# Editing a minibinder against a TetR-type protein

The target was an HTH tetR-type domain-containing protein from Actinomycetes.

Target sequence: MARPRKFDETQALAAAMETFWRRGYEATSTRDLSDSTGLGQSSLYNAFGDKRELYLRALRHYYETHTAEQTAFLARPGPVKDRLRELMVRALDADLSDPDASGCFSINASVEIARSDDDVREEVRRHFTTVEQALAETIARGQRSGEISPEHSAGTLARQVLSTYYGLRVLARVHKDRNALLGVVESAVSAL

Starting minibinder: MRPLSRYSPRLLYFIALFEAKEELDEVVDAGDDDDDRRRALEDRFDELYDGYLEALREERRRR

Modelled complex:
Amino acid sequence: MARPRKFDETQALAAAMETFWRRGYEATSTRDLSDSTGLGQSSLYNAFGDKRELYLRALRHYYETHTAEQTAFLARPGPVKDRLRELMVRALDADLSDPDASGCFSINASVEIARSDDDVREEVRRHFTTVEQALAETIARGQRSGEISPEHSAGTLARQVLSTYYGLRVLARVHKDRNALLGVVESAVSAL
Amino acid sequence: MRPLSRYSPRLLYFIALFEAKEELDEVVDAGDDDDDRRRALEDRFDELYDGYLEALREERRRR
């Protein structure tokens, strides 16, 4: 029997993450978490701590998996503007296809809890900083190749792209006009 | 009560994504310069996302 304990923890943490993402922090009960993870309550909290600590672990799990995928996607060869456009388009398509309209986990955490919980705020800040840095590195590559204007710093342009990206994620929860939202994507990419 | 959250597209995607990321980390940590293997794992990320999006679209059509 290989190392199933790490695999079991990964599945449990992913299930908790998905539950918090779908229901929100406050609306998620201990029973909801036990049901979704398959762990009894004492096993759940022995492994991960209380509900708040589990939420923080879920945010970090999201970071370790989702941001790694996004960073790998942005690092792929080819035109940088095409990479940035596709990053936004595929996220928009996932949001518009989501029957629960769950949105972006990092944005949901920032809106719901981060103003009142210093540890959640720090995790959310860390997530945004990491994504911003990956965008800045990608944009800087485009500036070095001559694809993107060097008029503004890569860091400033990364913040602009990040703001647009998360703004689209918020709008997609309630706006279902894909063409209008794609127009925002194209406008943002064209301005680089 | 048949499995509820075990088969949600988002849950399946993030489990598979984490497993693929762990495999990629092992390649990077070992200092392996096998670019073909690294690219195959990164292509795996793309495949997982495409499958995730497809599964979301299917679930939406059922609702």
């Amino acid at each position: 029997m290989a190392r199933p304990r790490k695999f079991d923890e990964t599945q449990a943490l992913a299930a908790a993450m998905e539950t918090f993402w779908r229901r929100g922090y406050e609306a998620t009960s201990t029973r909801d978490l036990s049901d979704s993870t398959g762990l009894g309550q004492s096993s759940l909290y022995n492994a991960f701590g209380d509900k708040r600590e589990l939420y923080l672990r879920a945010l970090r799990h999201y970071y370790e998996t989702h941001t790694a995928e996004q960073t790998a996607f942005l690092a792929r060869p080819g035109p940088v503007k095409d990479r940035l456009r596709e990053l936004m388009v595929r996220a928009l398509d996932a949001d518009l296809s989501d029957p629960d309209a769950s949105g972006c986990f990092s944005i949901n955490a920032s809106v719901e809890i981060a103003r009142s919980d210093d540890d959640v705020r720090e995790e959310v800040r860390r997530h945004f900083t990491t994504v911003e840095q990956a965008l800045a590195e990608t944009i800087a590559r485009g500036q070095r190749s001559g694809e993107i204007s060097p008029e503004h710093s890569a860091g400033t342009l990364a913040r602009q792209v990040l703001s647009t990206y998360y703004g689209l994620r918020v709008l997609a929860r309630v706006h279902k006009d894909r063409n209008a939202l794609l127009g925002v994507v194209e406008s943002a990419v064209s301005a680089l | 009560m048949r499995p509820l959250s075990r088969y949600s597209p988002r849950l399946l995607y993030f489990i598979a994504l984490f497993e693929a990321k762990e495999e990629l980390d092992e390649v990077v940590d070992a200092g392996d310069d096998d670019d073909d293997r690294r690219r195959a794992l990164e292509d795996r990320f793309d495949e997982l996302y495409d499958g995730y999006l497809e599964a979301l679209r299917e679930e939406r059509r059922r609702r």

Every structure and outcome here was computed, and none was tested experimentally.

## R10H+L17F+E19Q

Let's begin with three edits to the binder's first helix. R10 formed salt bridges with target E18 and D98, L17 rested on target T65 and E69, and E19 touched target F7. This candidate was predicted to impair binding severely relative to the parent, the best design so far. It could not be placed reliably, and no single edit could be blamed.

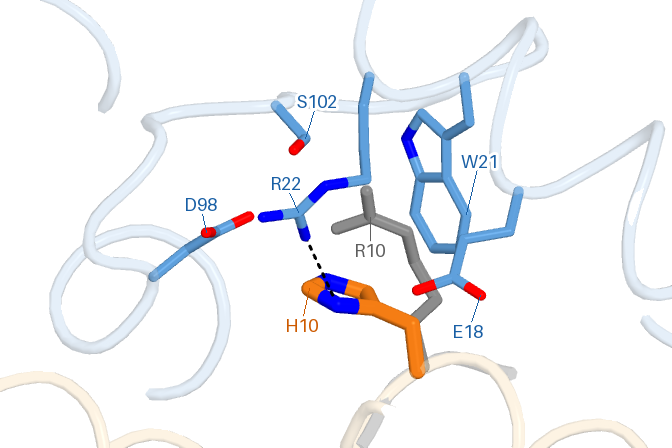
R10H near target E18, W21 and D98, with the old side chain gray, the new one orange and target residues blue. The close-ups each come from a single predicted structure, whose polar contacts are dashed; the text counts only contacts that most of the models share.

## E22I

Further along that helix, binder E22 paired with target K6. Isoleucine was expected to reduce affinity. No dependable pose emerged, but a hydrophobic side chain may have suited this polar spot poorly.

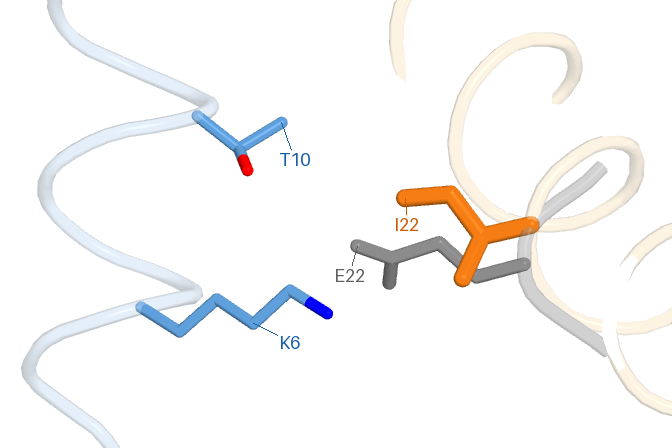
E22I, laid onto the parent's pose, with target K6 and T10.

## S8K+E22Q+D43N

Binder S8 grazed target E18, while E22 and D43 formed salt bridges with target K6 and R76. Predicted binding was greatly impaired, and the pose was uncertain. Neutralizing two acids might have contributed, though these edits were not separated.

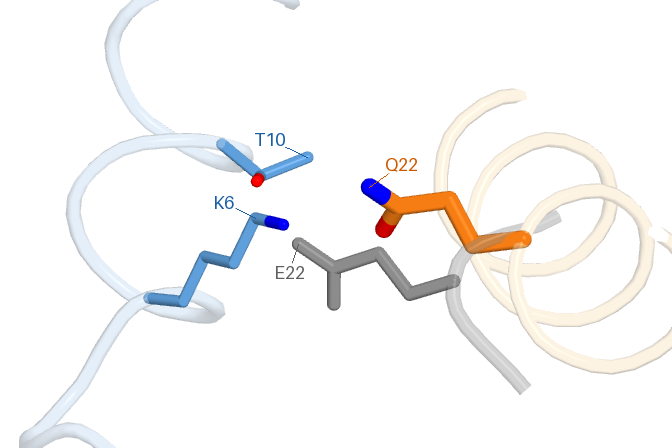
E22Q with target K6 and T10.

## E22K

Now consider reversing the charge facing target K6. This candidate was predicted to impair binding and again lacked a trustworthy pose. Repulsion between the lysines was one plausible reason.

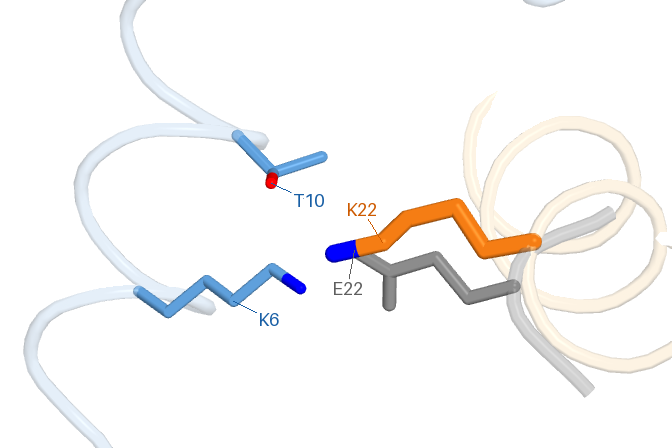
E22K, overlaid on the parent's pose, with target K6 and T10.

## E22D

What about shortening that partner of target K6 by one carbon? Aspartate was expected to enhance affinity, and this candidate became the parent. Notice that D22 traded the salt bridge for a hydrogen bond to target T10, while binder L11 and F18 gained packing. A short acid apparently fitted best, even without the ion pair.

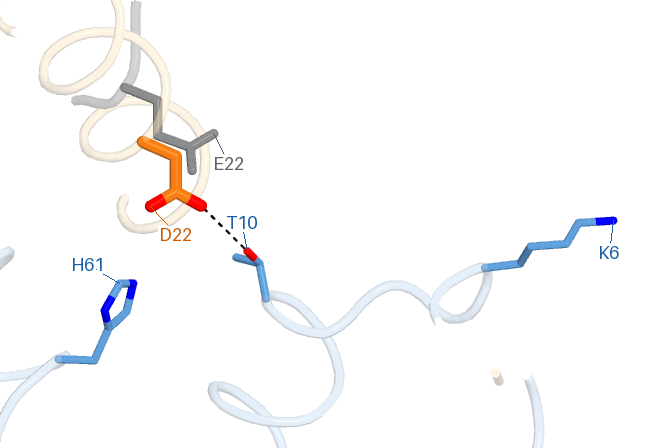
E22D with target K6, T10 and H61.

## R2K+F14W+D46I

Binder R2 brushed target D35, F14 lay against target M17, W21 and Y62, and D46 paired with target R76. Together, the edits were predicted to improve binding greatly, and all were carried forward.

W14 additionally reached target H66, and I46 packed against target A72, F73 and R76. Binder M1 and K2 made backbone hydrogen bonds with target G38 and T37, although binder R10 lost several contacts. Broader packing and an anchored N-terminus probably helped, but the credit belonged to the set.

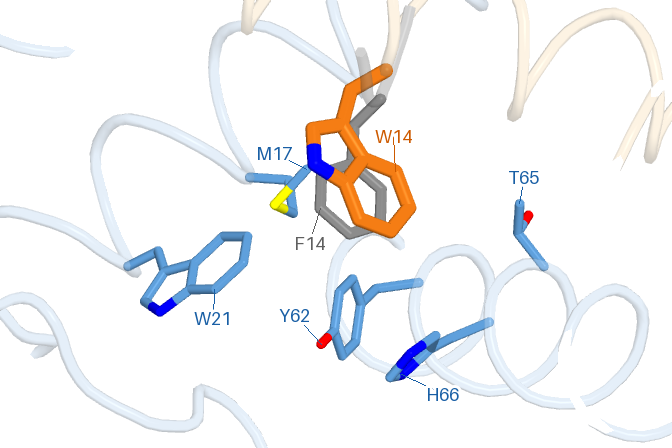
F14W with target M17, W21, Y62, T65 and H66.

## Y49L

On the binder's second helix, Y49 hydrogen-bonded to target H66 and leaned on target E69 and R90. Expected affinity was reduced with leucine, which retained only E69. It presumably lacked the ring's reach and the hydroxyl.

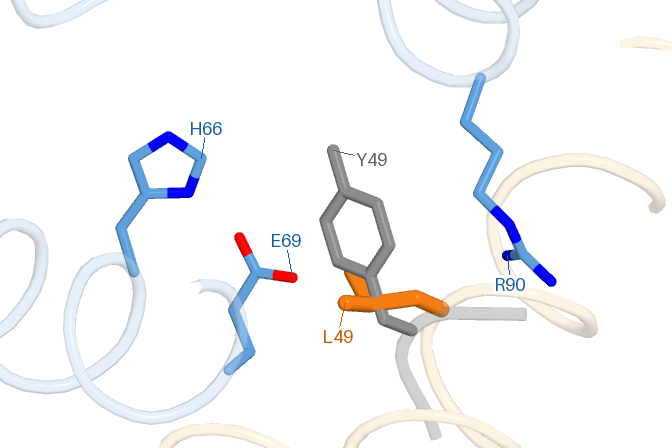
Y49L with target H66, E69 and R90.

## F45M

One turn away, binder F45 touched target A68 and E69. Methionine was predicted to improve binding and joined the parent. M45 lay against target T65 and E69, and binder D50 gained a salt bridge to target R90. The flexible chain may have let the helices settle more comfortably.

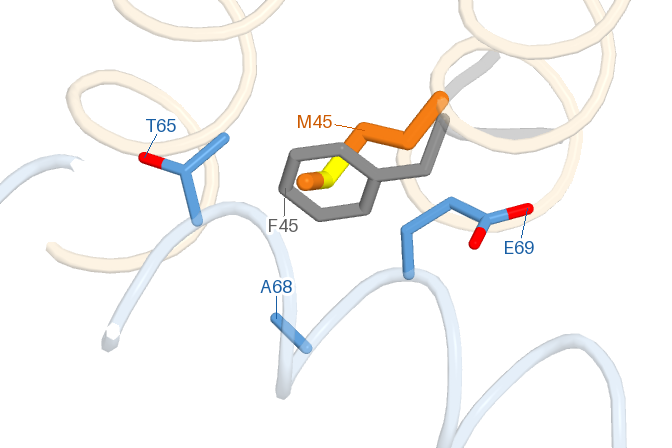
F45M with target T65, A68 and E69.

## F18A+I46V+E59A

Binder F18 nestled among target T10, L13, A14, M17, H61, Y62 and T65. I46 covered target E69, A72, F73 and R76, and E59 touched target P99. The combination was expected to reduce affinity. A18 hardly reached the target, V46 lost E69, and A59 made no lasting contact. Emptying the F18 pocket was a likely, though unisolated, cause.

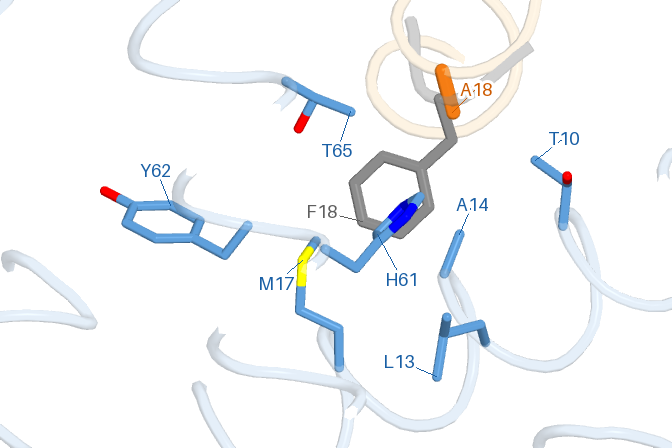
F18A with target T10, L13, A14, M17, H61, Y62 and T65.

## F18D

Here only the ring in that pocket changed, to an acid. A large impairment of binding was predicted. D18 hydrogen-bonded to target H61 and T65, but most packing vanished, and binder W14 lost target W21. Those bonds probably could not repay putting a charge into a largely hydrophobic pocket.

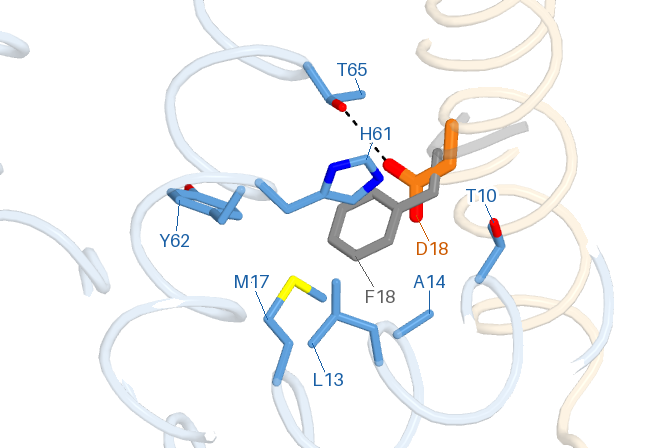
D18 replacing F18 near target L13, M17, H61 and T65.

## L11M+E19Q+K21Y

Binder L11 touched target A14, A15 and E18, E19 sat near the like-charged target D8, and K21 lay along target E64, T65 and A68. Predicted binding was essentially unchanged, so the parent stayed. M11 and Y21 kept the same partners, while Q19 shed the acid and touched target F7 without evident net benefit.

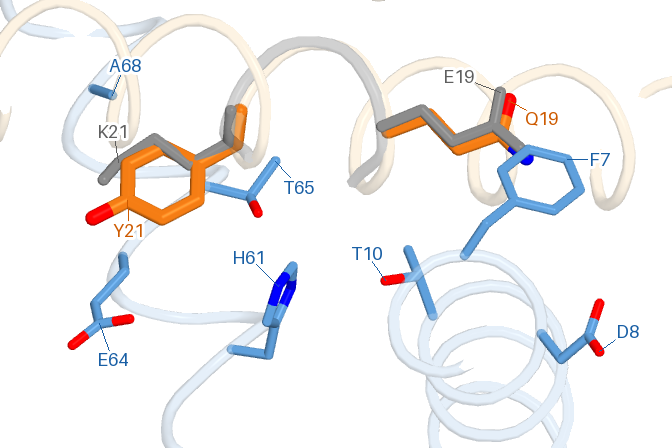
K21Y and E19Q with target F7, D8, E64, T65 and A68.

## R57K

Binder R57 only skimmed target S97. Lysine was expected to leave affinity about the same and was not retained. It skimmed S97 too, suggesting that little depended on this swap.

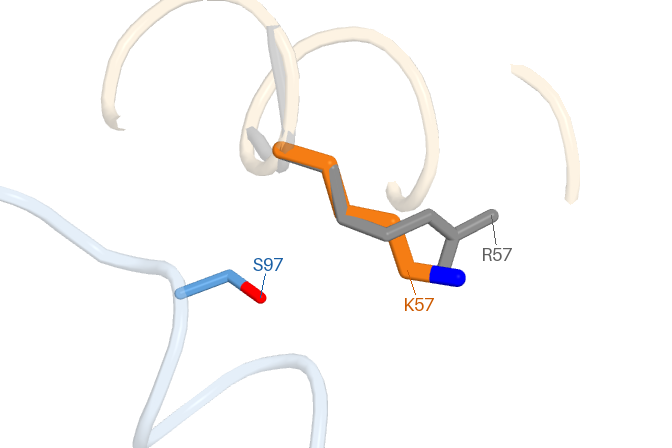
R57K with target S97.

## M1I+I46M+L56T

Binder M1 touched target F7, D8, Q11 and L39, I46 covered the patch around target F73, and L56 met target A94, S97 and D98. No appreciable change in binding was predicted, and the parent remained. I1 and T56 lost some packing, but the backbone bond to target G38 survived and M46 kept isoleucine's partners, perhaps preserving what mattered.

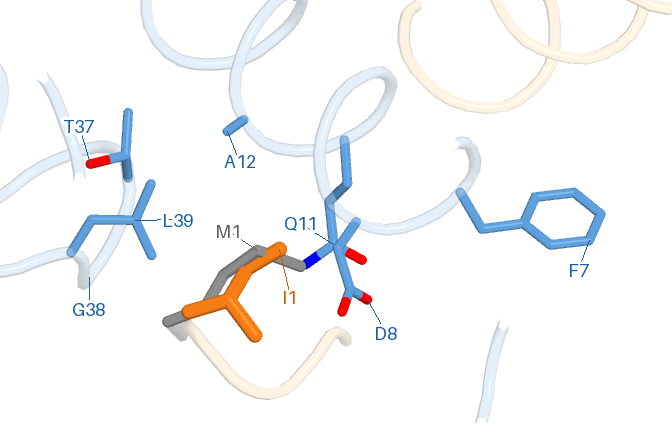
M1I with target F7, D8, Q11, G38 and L39.

## K21Y

Let's return to binder K21, lying along target E64, T65 and A68. With tyrosine alone, expected affinity held steady, and the edit was dropped. The ring touched the same residues, so packing seemed more relevant than charge here.

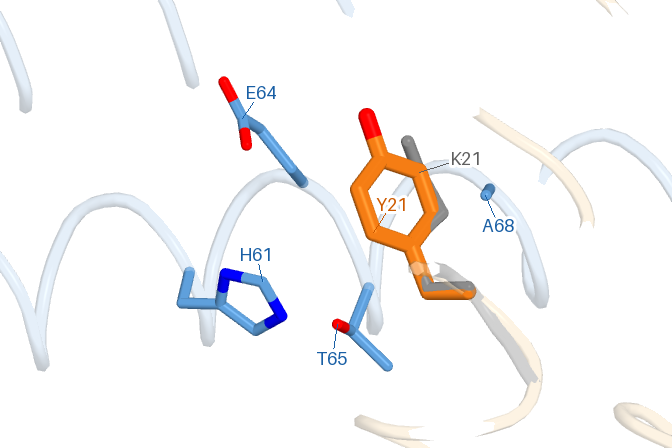
K21Y with target H61, E64, T65 and A68.

## I46E

Binder I46 spanned target E69, A72, F73 and R76. Glutamate was predicted to impair binding. It formed a salt bridge with R76 but abandoned the other partners, and binder D50 lost target R90. This patch apparently valued hydrophobic coverage over an ion pair.

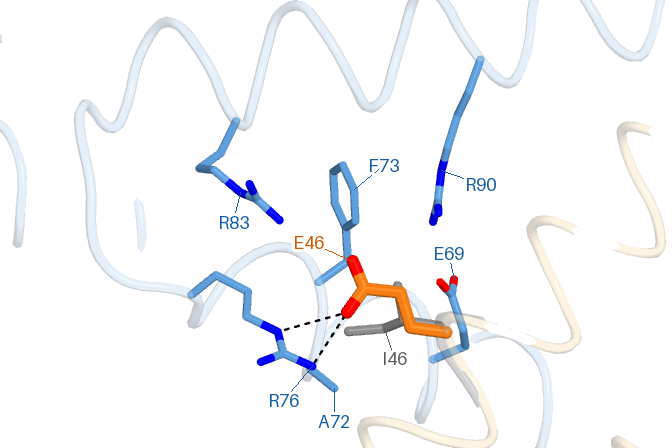
I46E with target E69, A72, F73 and R76.

## M45K

Next door, binder M45 rested on target T65 and E69. Lysine was expected to reduce affinity sharply. Despite the nearby acid, K45 formed no salt bridge and made only glancing contacts, while binder W14 lost target H66. The position probably needed an uncharged side chain.

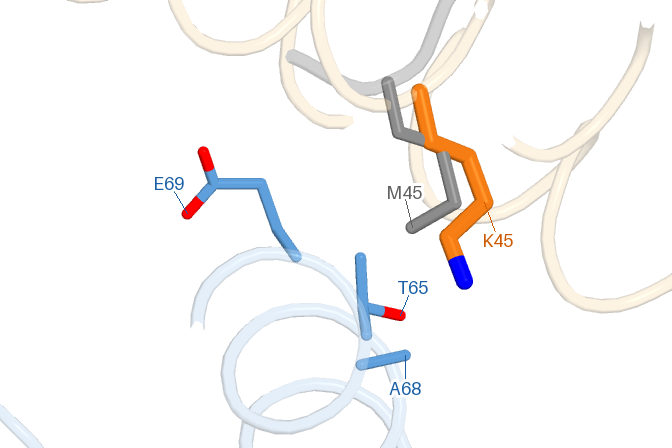
M45K with target T65, A68 and E69.

## E42D

Binder E42 touched target A72. Shortening it left predicted binding much as before, and the parent stood. D42 still reached A72, so the extra carbon seemed dispensable.

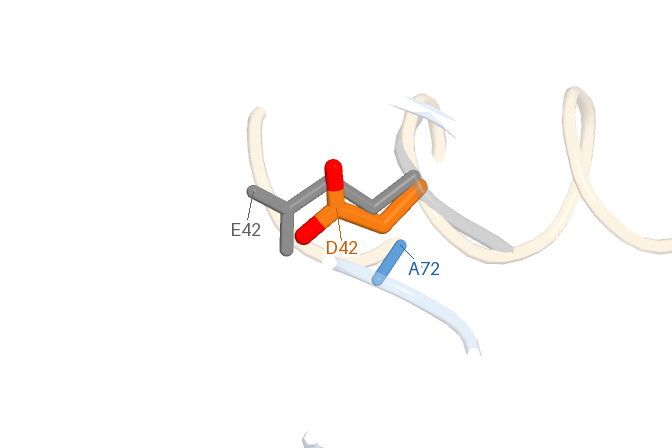
E42D with target A72.

## P3E

Binder P3, in the N-terminal loop, had no persistent target contact. Glutamate was expected to make little difference to affinity and was not adopted. It found no partner either, which likely explained the indifference, although binder M1 lost some packing.

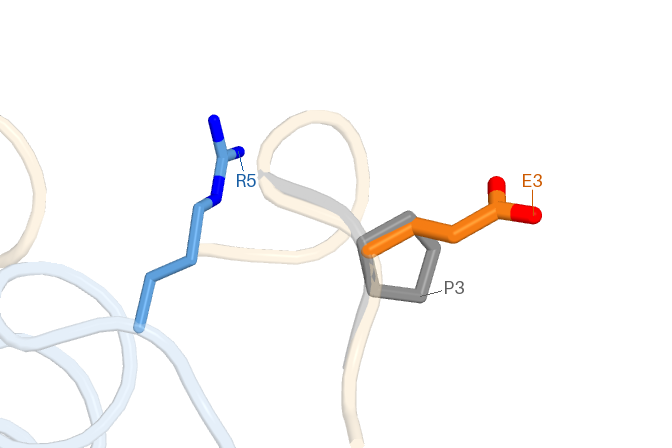
P3E with target R5.

## What this target wants from a binder

The best design carried R2K+F14W+E22D+F45M+D46I. It had a confidently modelled interface and was predicted to improve binding greatly over the start.

Final sequence: MKPLSRYSPRLLYWIALFEAKDELDEVVDAGDDDDDRRRALEDRMIELYDGYLEALREERRRR

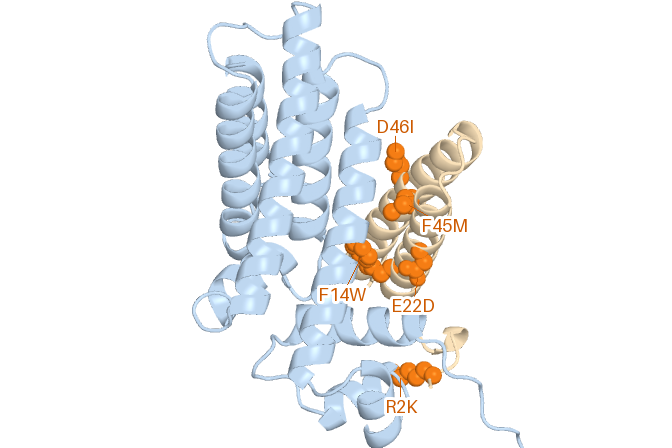
The final complex, with the target pale blue, the binder pale orange and changed side chains as orange spheres.

So what did the predictions favor? On the binder's first helix, they favored aromatic packing: F18 in the pocket around target L13, M17 and Y62, and W14 against target W21 and H66, though tryptophan was never tested alone. Position 22 preferred a short acid, hydrogen-bonded to target T10 and H61.

On the second helix, they favored flexible, uncharged methionine at 45, a hydrophobic side chain at 46 over target A72 and F73, and tyrosine at 49 reaching target H66 and R90. Backbone bonds from the binder's N-terminus to target T37 and G38 added support in the model, while binder positions 3, 21, 42 and 57 tolerated the edits tried.

The predictions argued against isoleucine or lysine at binder position 22, leucine at 49, and above all trading hydrophobic packing for charge at 18, 45 or 46, even where a new hydrogen bond or salt bridge formed.